# Designing a helical minibinder against a Deinococcus DinB-like protein

The target is a DinB-like domain-containing protein from Deinococcus, and the sequence used here may cover just one domain of it.

Target sequence: MSDLLRGATPQLLADYFFGGESFVNPEKILDNLTAEVACQRPLGAPYSAAEVVAHIDFWQNHILDALSGVGARPVEHAIESWPSVEKDQWELLKTSTLSNLEQLKRYALEESDRVLKSNETVGARLESFMVHNAYHWGQVVLLRRMMEPEWPRPGEGLTW

The site is mostly helical. It runs from target D88, Q89 and L92, past N61, L64, D65 and S68, to Y107 and E111, with G69 and V70 on an adjoining loop. The binder has 64 residues and lays its first helix along this surface.

Starting binder: GLTEKQLRLIQELLHQMARNLQRAAFRKAGDDPEARERARRVYEQRVEEADREVEEQIRKVRAS

Predicted complex (target, then binder):
Amino acid sequence: MSDLLRGATPQLLADYFFGGESFVNPEKILDNLTAEVACQRPLGAPYSAAEVVAHIDFWQNHILDALSGVGARPVEHAIESWPSVEKDQWELLKTSTLSNLEQLKRYALEESDRVLKSNETVGARLESFMVHNAYHWGQVVLLRRMMEPEWPRPGEGLTW
Amino acid sequence: GLTEKQLRLIQELLHQMARNLQRAAFRKAGDDPEARERARRVYEQRVEEADREVEEQIRKVRAS
């Protein structure tokens, strides 16, 4: 019997972690984003771009621990998922975030049909998580534009 | 030379690398509980070795 319910295909899900046709590729969002720009909160904003990226990567590490079987630590309070980011941590955070995105893409492509102990498939879990990521990447784009008004420059291939 | 703050950032990187290797090992181990336990022990050893090396370097920095 074929599946009665289907979410995104593995390839579509993998594409959407990197923006697909729906939002700016995180690699482009982070390209040439300096610590000076990323770590400052625009006037009146509750977060800097770096803090939103740290929030994305907090949950990327959490879901990767769950998907691998290592086991995700419980999160008791939402504030735990909003770590501070110092300027000298920014490049490490960028690297971690992009590396974790590649790992999530690999899970989408290779393991989407695997059933987790929760009885949810990996693909279903990743669909929900991709939406969470997309929401926050939109925040990062806006925060970067506020701090760096000339970004993106004409001809950089960003249609958003 | 490296500052204590830079050494703590290196420690964070080493912990991230150890965790990534643990995830890969768990993925390879699948449902095999003995293989998972071996992978956990290797992870713990990597973290302990990283901590030992970084603490040794921090002691040298503080003594200078």

All structures and binding changes here come from computation, and none has been observed in an experiment. Each variant makes one or more swaps in the parent sequence, meaning the best design so far, and is compared with it.

## The two ends of the binding helix

The first variant is K5E, at a binder lysine that forms a salt bridge with target D88. Predicted affinity falls, and no reliable bound arrangement emerges. The likely reason is that a glutamate facing an aspartate turns attraction into repulsion.

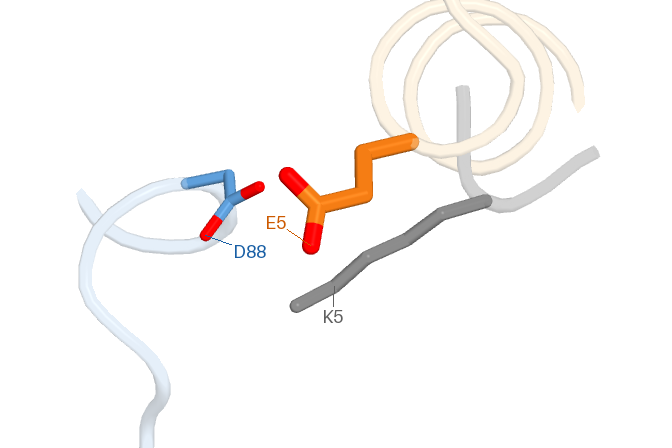
K5E beside target D88, with the old side chain gray, the new one orange and target residues blue. The close-ups each come from a single predicted structure, whose polar contacts are dashed; the description keeps to bonds found in a majority of the models.

Next come L13F, R23E and R27L together. Binder L13 rests on target L92. R23 hydrogen-bonds to the target's N61, through both side chain and backbone, pairs with D65 and lies against L64 and S68. R27 touches target R106 and Y107 and pairs with E110 and E111. The combination is predicted to be severely damaging, and its placement is uncertain. Removing both arginines from acidic surroundings is a plausible cause, though the swaps cannot be separated.

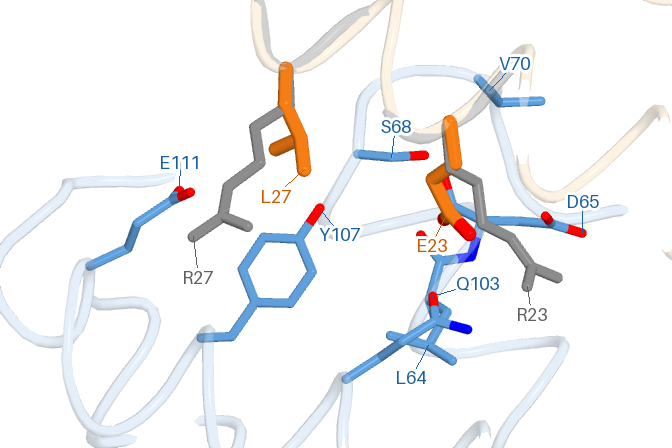
R23E and R27L overlaid on the parent's pose, near target L64, D65, S68 and E111.

R23V changes only the arginine that engages target N61 and D65. This variant is expected to be a much weaker binder, with no dependable pose. Valine is short and uncharged, so it presumably can replace neither the hydrogen bonds nor the salt bridge.

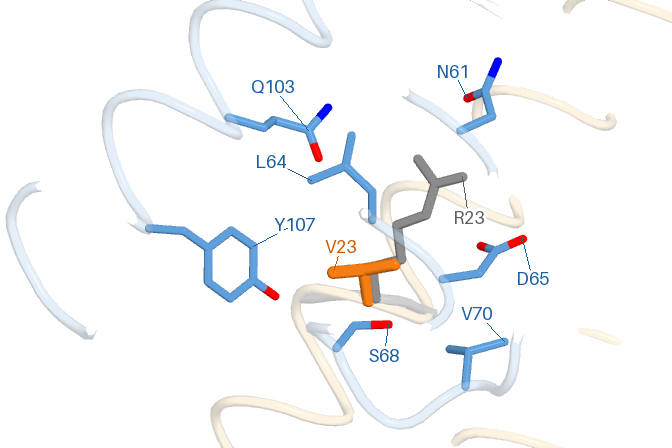
R23V overlaid on the parent's pose, with target N61, L64 and D65 nearby.

## The target's L92 patch and V70 loop

K5S, Q16I and F26M replace the binder's lysine at target D88, its glutamine on L92 and its phenylalanine on G69 and V70. The set is predicted to be advantageous and becomes the parent sequence.

S5 hydrogen-bonds to target D88, I16 sits on L92, and M26 keeps the loop contact. Binder R36, on the second helix, gains a hydrogen bond to the backbone of target G69. Binder R27 loses its salt bridge to target E110 and exchanges one positive neighbor, R106, for another, R114. Isoleucine is a sensible partner for a leucine, but this variant alone cannot assign the credit.

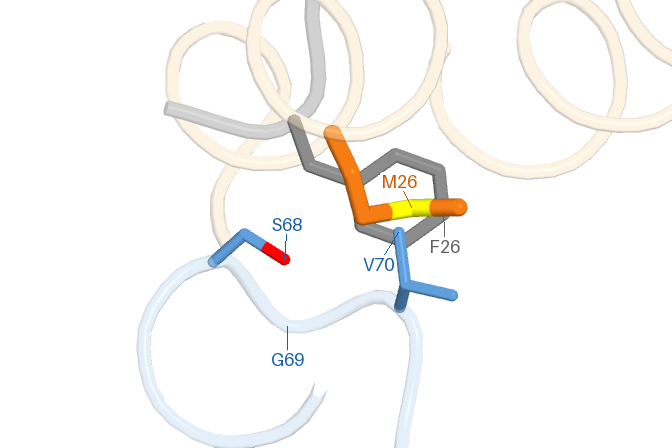
F26M beside target S68, G69 and V70.

R19E, Q22D and M26L all lie near the loop. Binder R19 only grazes target D65 and V70, Q22 leans on V70, and M26 covers G69 and V70. Predicted affinity falls steeply, leaving the binding mode unresolved. New acids near target D65 and a hydrophobic valine seem a poor match, although the leucine may also contribute.

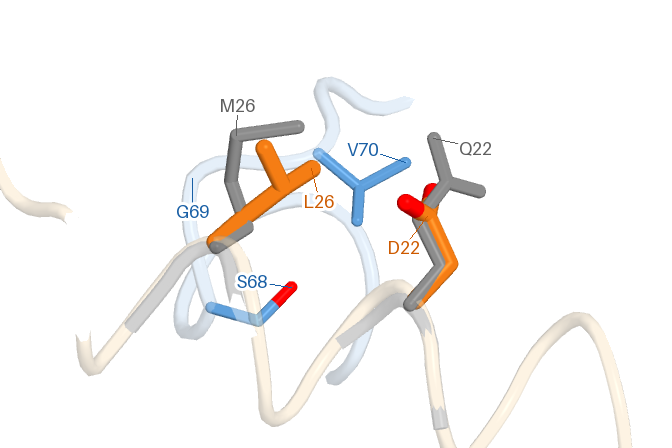
M26L and Q22D overlaid on the parent's pose, by target S68, G69 and V70.

L13K puts a lysine where the binder's leucine meets target L92. It is predicted to be strongly deleterious, and no convincing complex forms in the model. A charged group is probably costly to shield from water at this hydrophobic contact.

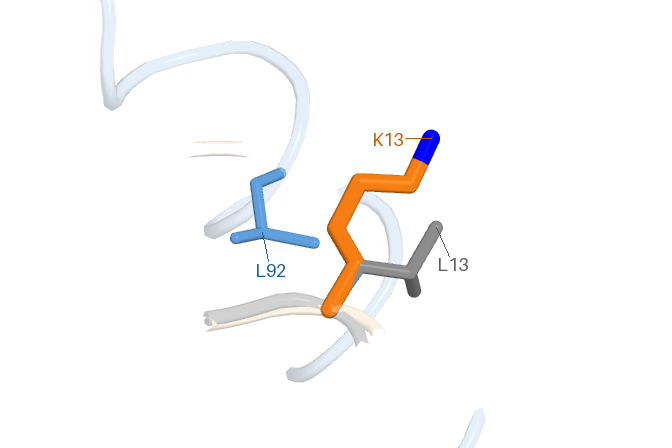
L13K overlaid on the parent's pose, next to target L92.

L9V shortens a binder side chain that lies against target D88 and Q89. The variant comes out ahead in the prediction and is carried forward. V9 touches target D88 and L92, so the smaller branched group may fit more comfortably beside the polar residues while joining the hydrophobic cluster.

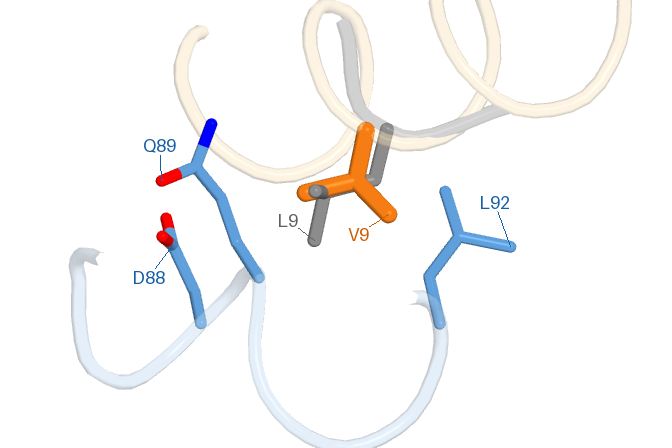
L9V with target D88, Q89 and L92.

E12R reverses the charge of another binder residue resting on target L92. Predicted affinity rises, and R12 joins the parent sequence. The arginine keeps the L92 contact, while binder R19 settles on target V70 and binder M26 loses touch with target S68. No new salt bridge appears, so the contacts do not really explain the gain. Positive charge may simply suit the neighborhood of target D88.

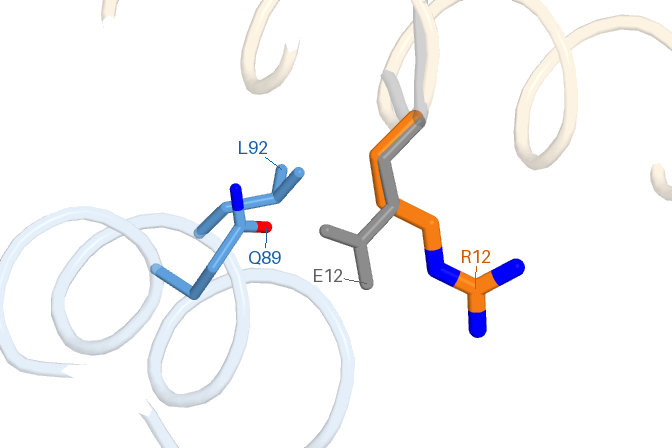
E12R near target Q89 and L92.

L13K is now tried with V9 and R12 in place, again replacing the leucine on target L92. It comes out far behind in the prediction, without a trustworthy pose. The changed neighbors apparently do not make room for a charge here.

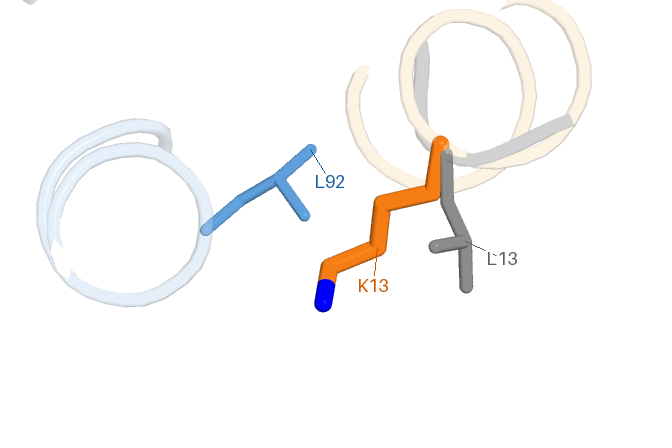
L13K and target L92, with the variant overlaid on the parent's pose.

I16Q returns the isoleucine on target L92 to the starting glutamine. The result is expected to be a weaker binder. Q16 only brushes target L92 and S96, although binder V9 picks up target Q89. This single swap supports the idea that isoleucine helped in the earlier triple change, probably by covering L92 more snugly.

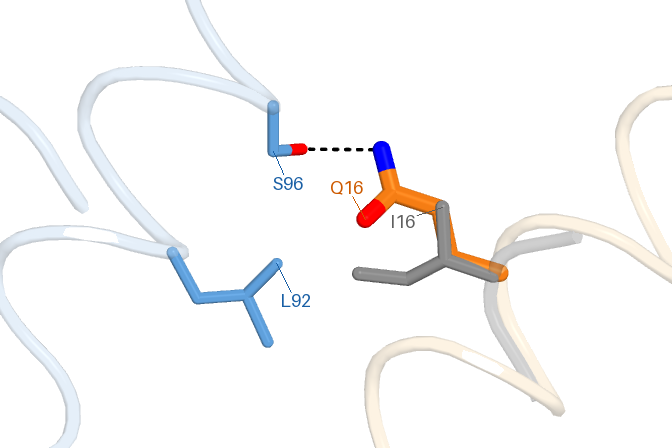
I16Q beside target L92 and S96.

## The second helix and the main binding face

E55D shortens an acid on the binder's second helix that has no lasting contact with the target. It is predicted to be neutral, and the parent sequence stays as it is. D55 makes no steady contact either, as fits a conservative change away from the interface.

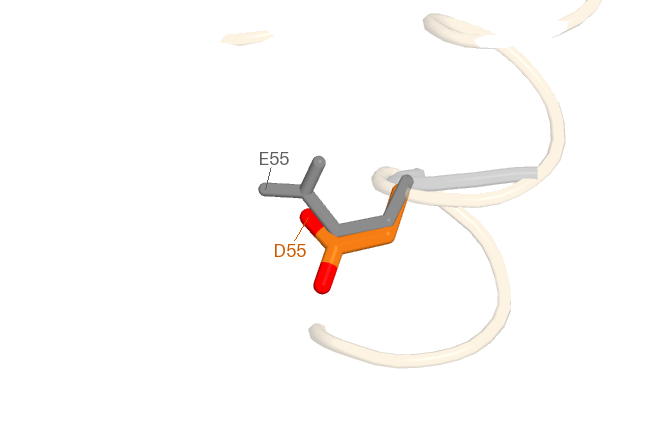
E55D, with no target residue close enough to draw.

I16L, R19K and R27Q come as a set. In the parent sequence, I16 contacts target L92, R19 contacts V70, and R27 lies on S68 and Y107 while pairing with E111. Predicted affinity drops sharply.

K19 forms a salt bridge with target D65, and Q27 hydrogen-bonds to Y107 and E111. However, the E111 salt bridge is gone, L16 hardly reaches target L92 and S96, and binder V9 leaves L92. The new polar contacts seem not to repay these losses.

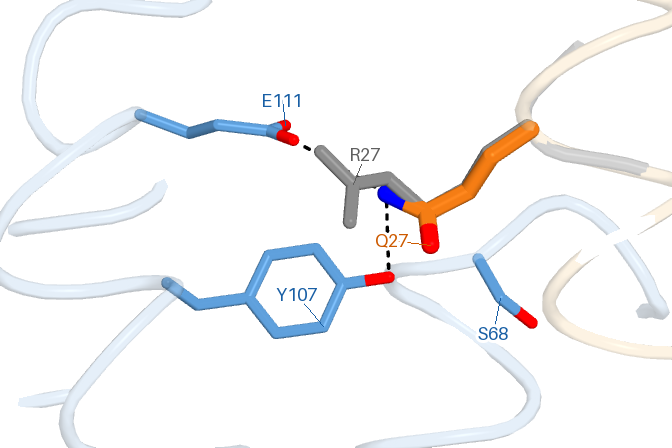
R27Q with target S68, Y107 and E111.

V9N, I16M and R23Y alter two binder residues on target L92, plus the arginine that holds N61 and D65 and touches L64, S68 and V70. The variant is expected to be a far weaker binder, and it docks differently. N9 skims target P83, S84 and Q89, M16 rests on S96, and Y23 lies against R106 and hydrogen-bonds to E110. Disturbing both regions at once may leave too little to hold the original pose.

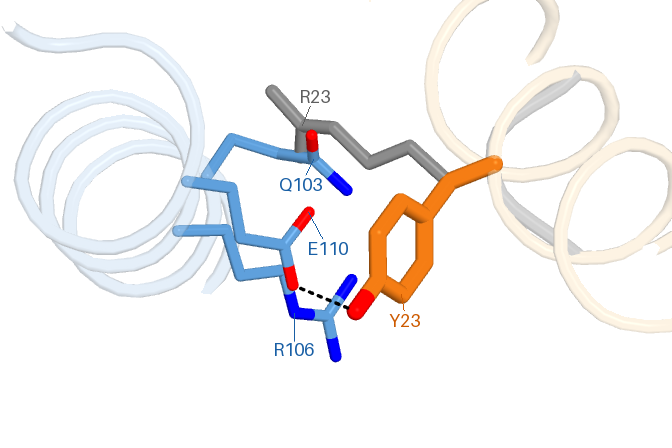
R23Y in superimposed designs, with target Q103, R106 and E110.

V9H, L13D and M26Y replace the binder's valine and leucine on target L92 and its methionine on G69 and V70. Together they are predicted to be highly damaging, and the model finds no firm placement. Aspartate at the leucine contact is a natural suspect, but the bulkier rings could also interfere.

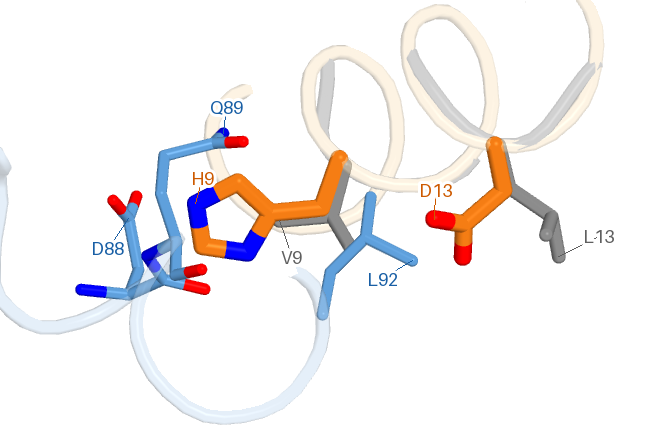
V9H and L13D overlaid on the parent's pose, near target D88, Q89 and L92.

L13I, I16Y and Q22V change two binder contacts with target L92 and one with V70. This variant falls well behind in the prediction.

I13 and Y16 still touch target L92, Y16 also reaches S96, and V22 stays on V70. Binder R23 even adds hydrogen bonds to target N100 and Q103. But binder V9 and R12 lose L92, and R19 moves from target V70 to N61. The altered shapes may shift the helix, which suggests that hydrophobicity alone is not enough.

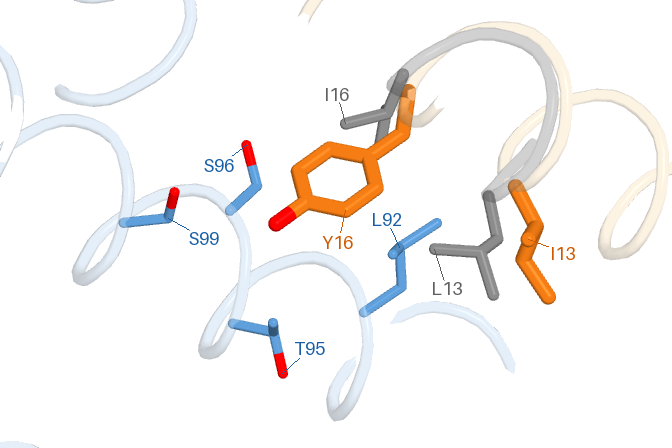
I16Y and L13I beside target L92, T95, S96 and S99.

## The loop contact and the middle of the first helix

M26F restores the starting phenylalanine where methionine covers target G69 and V70. The swap is predicted to be deleterious. F26 touches the same residues and binder R27 regains its salt bridge with target E110, but binder R36 loses its hydrogen bond to the G69 backbone. Flexible methionine may let the second helix reach the loop more easily than a rigid ring does.

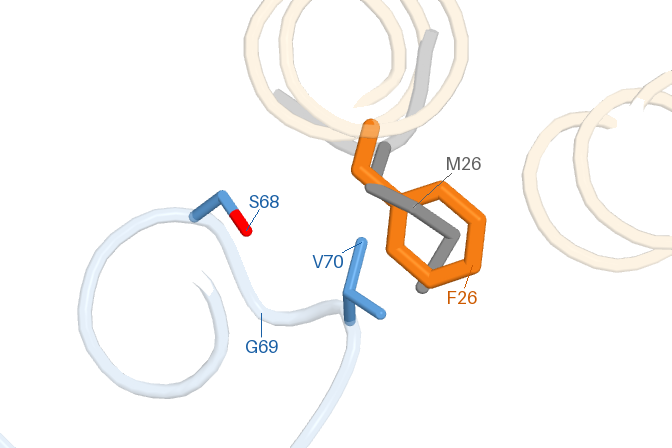
M26F against target S68, G69 and V70.

L13E places an acid at the binder leucine that contacts target L92. Predicted affinity plunges, and the pose is undetermined. Since lysine fares similarly, the problem is probably lost hydrophobic packing and buried charge of either sign.

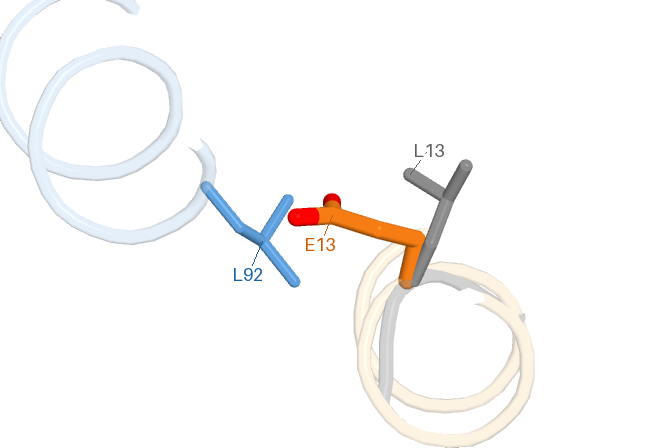
L13E overlaid on the parent's pose, beside target L92.

R12M, L13Y and R19H replace the binder's arginine and leucine on target L92 and its arginine on V70. The combination is predicted to be very damaging and yields no credible docking. Tyrosine may crowd position 13, and positive charge is lost, but neither explanation is isolated.

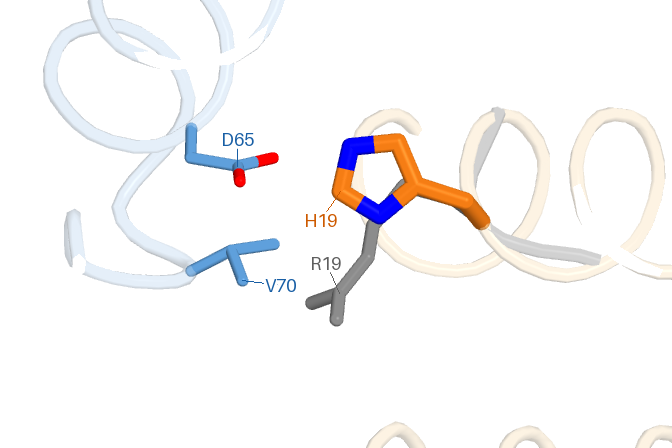
R19H overlaid on the parent's pose, near target D65 and V70.

R23K keeps the positive charge on the residue that bonds to target N61 and D65 and lies along L64, S68 and V70. It is expected to be a much weaker binder, with no well-defined pose. Charge alone seems insufficient: arginine's flat guanidinium group can donate hydrogen bonds across a span that lysine's amine cannot cover.

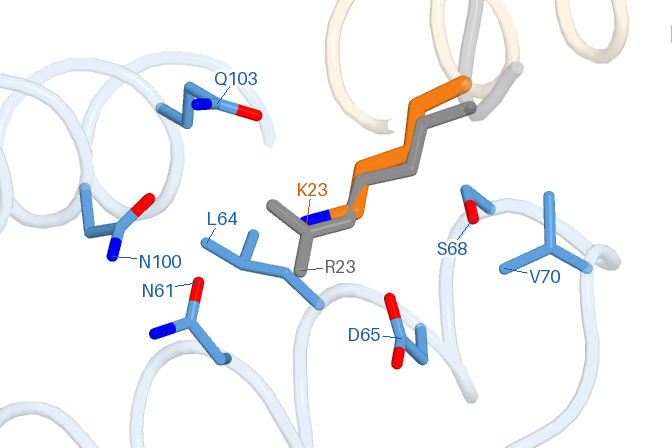
R23K among target N61, L64, D65, S68 and V70.

## What this target wants from a binder

The best design carries K5S, L9V, E12R, Q16I and F26M. It is predicted to bind far better than the start, with a confidently modelled interface.

Final binder: GLTESQLRVIQRLLHIMARNLQRAAMRKAGDDPEARERARRVYEQRVEEADREVEEQIRKVRAS

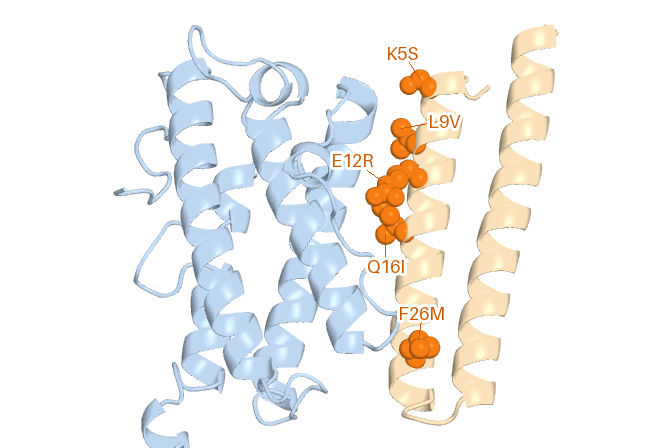
The final complex, with the target pale blue, the binder pale orange and the changed side chains as orange spheres.

The predictions favor a close-fitting cluster around target L92: small V9, leucine at binder position 13 and isoleucine at 16, with arginine preferred to glutamate at 12. Binder S5 supplies a hydrogen bond to target D88.

Further along, they favor arginine specifically at binder position 23, to engage target N61 and D65. At the G69 and V70 loop, methionine is preferred to phenylalanine at binder position 26, with R36 bonding to the loop's backbone. Binder R19 and Q22 on target V70, and R27 on Y107 and E111, look worth keeping, though they are only ever changed in combinations.

The predictions argue against glutamate at binder position 5, either charge at 13, glutamine at 16 and replacing R23, even with lysine. Aromatic rings facing target L92 also look risky, but that evidence comes only from variants with several swaps.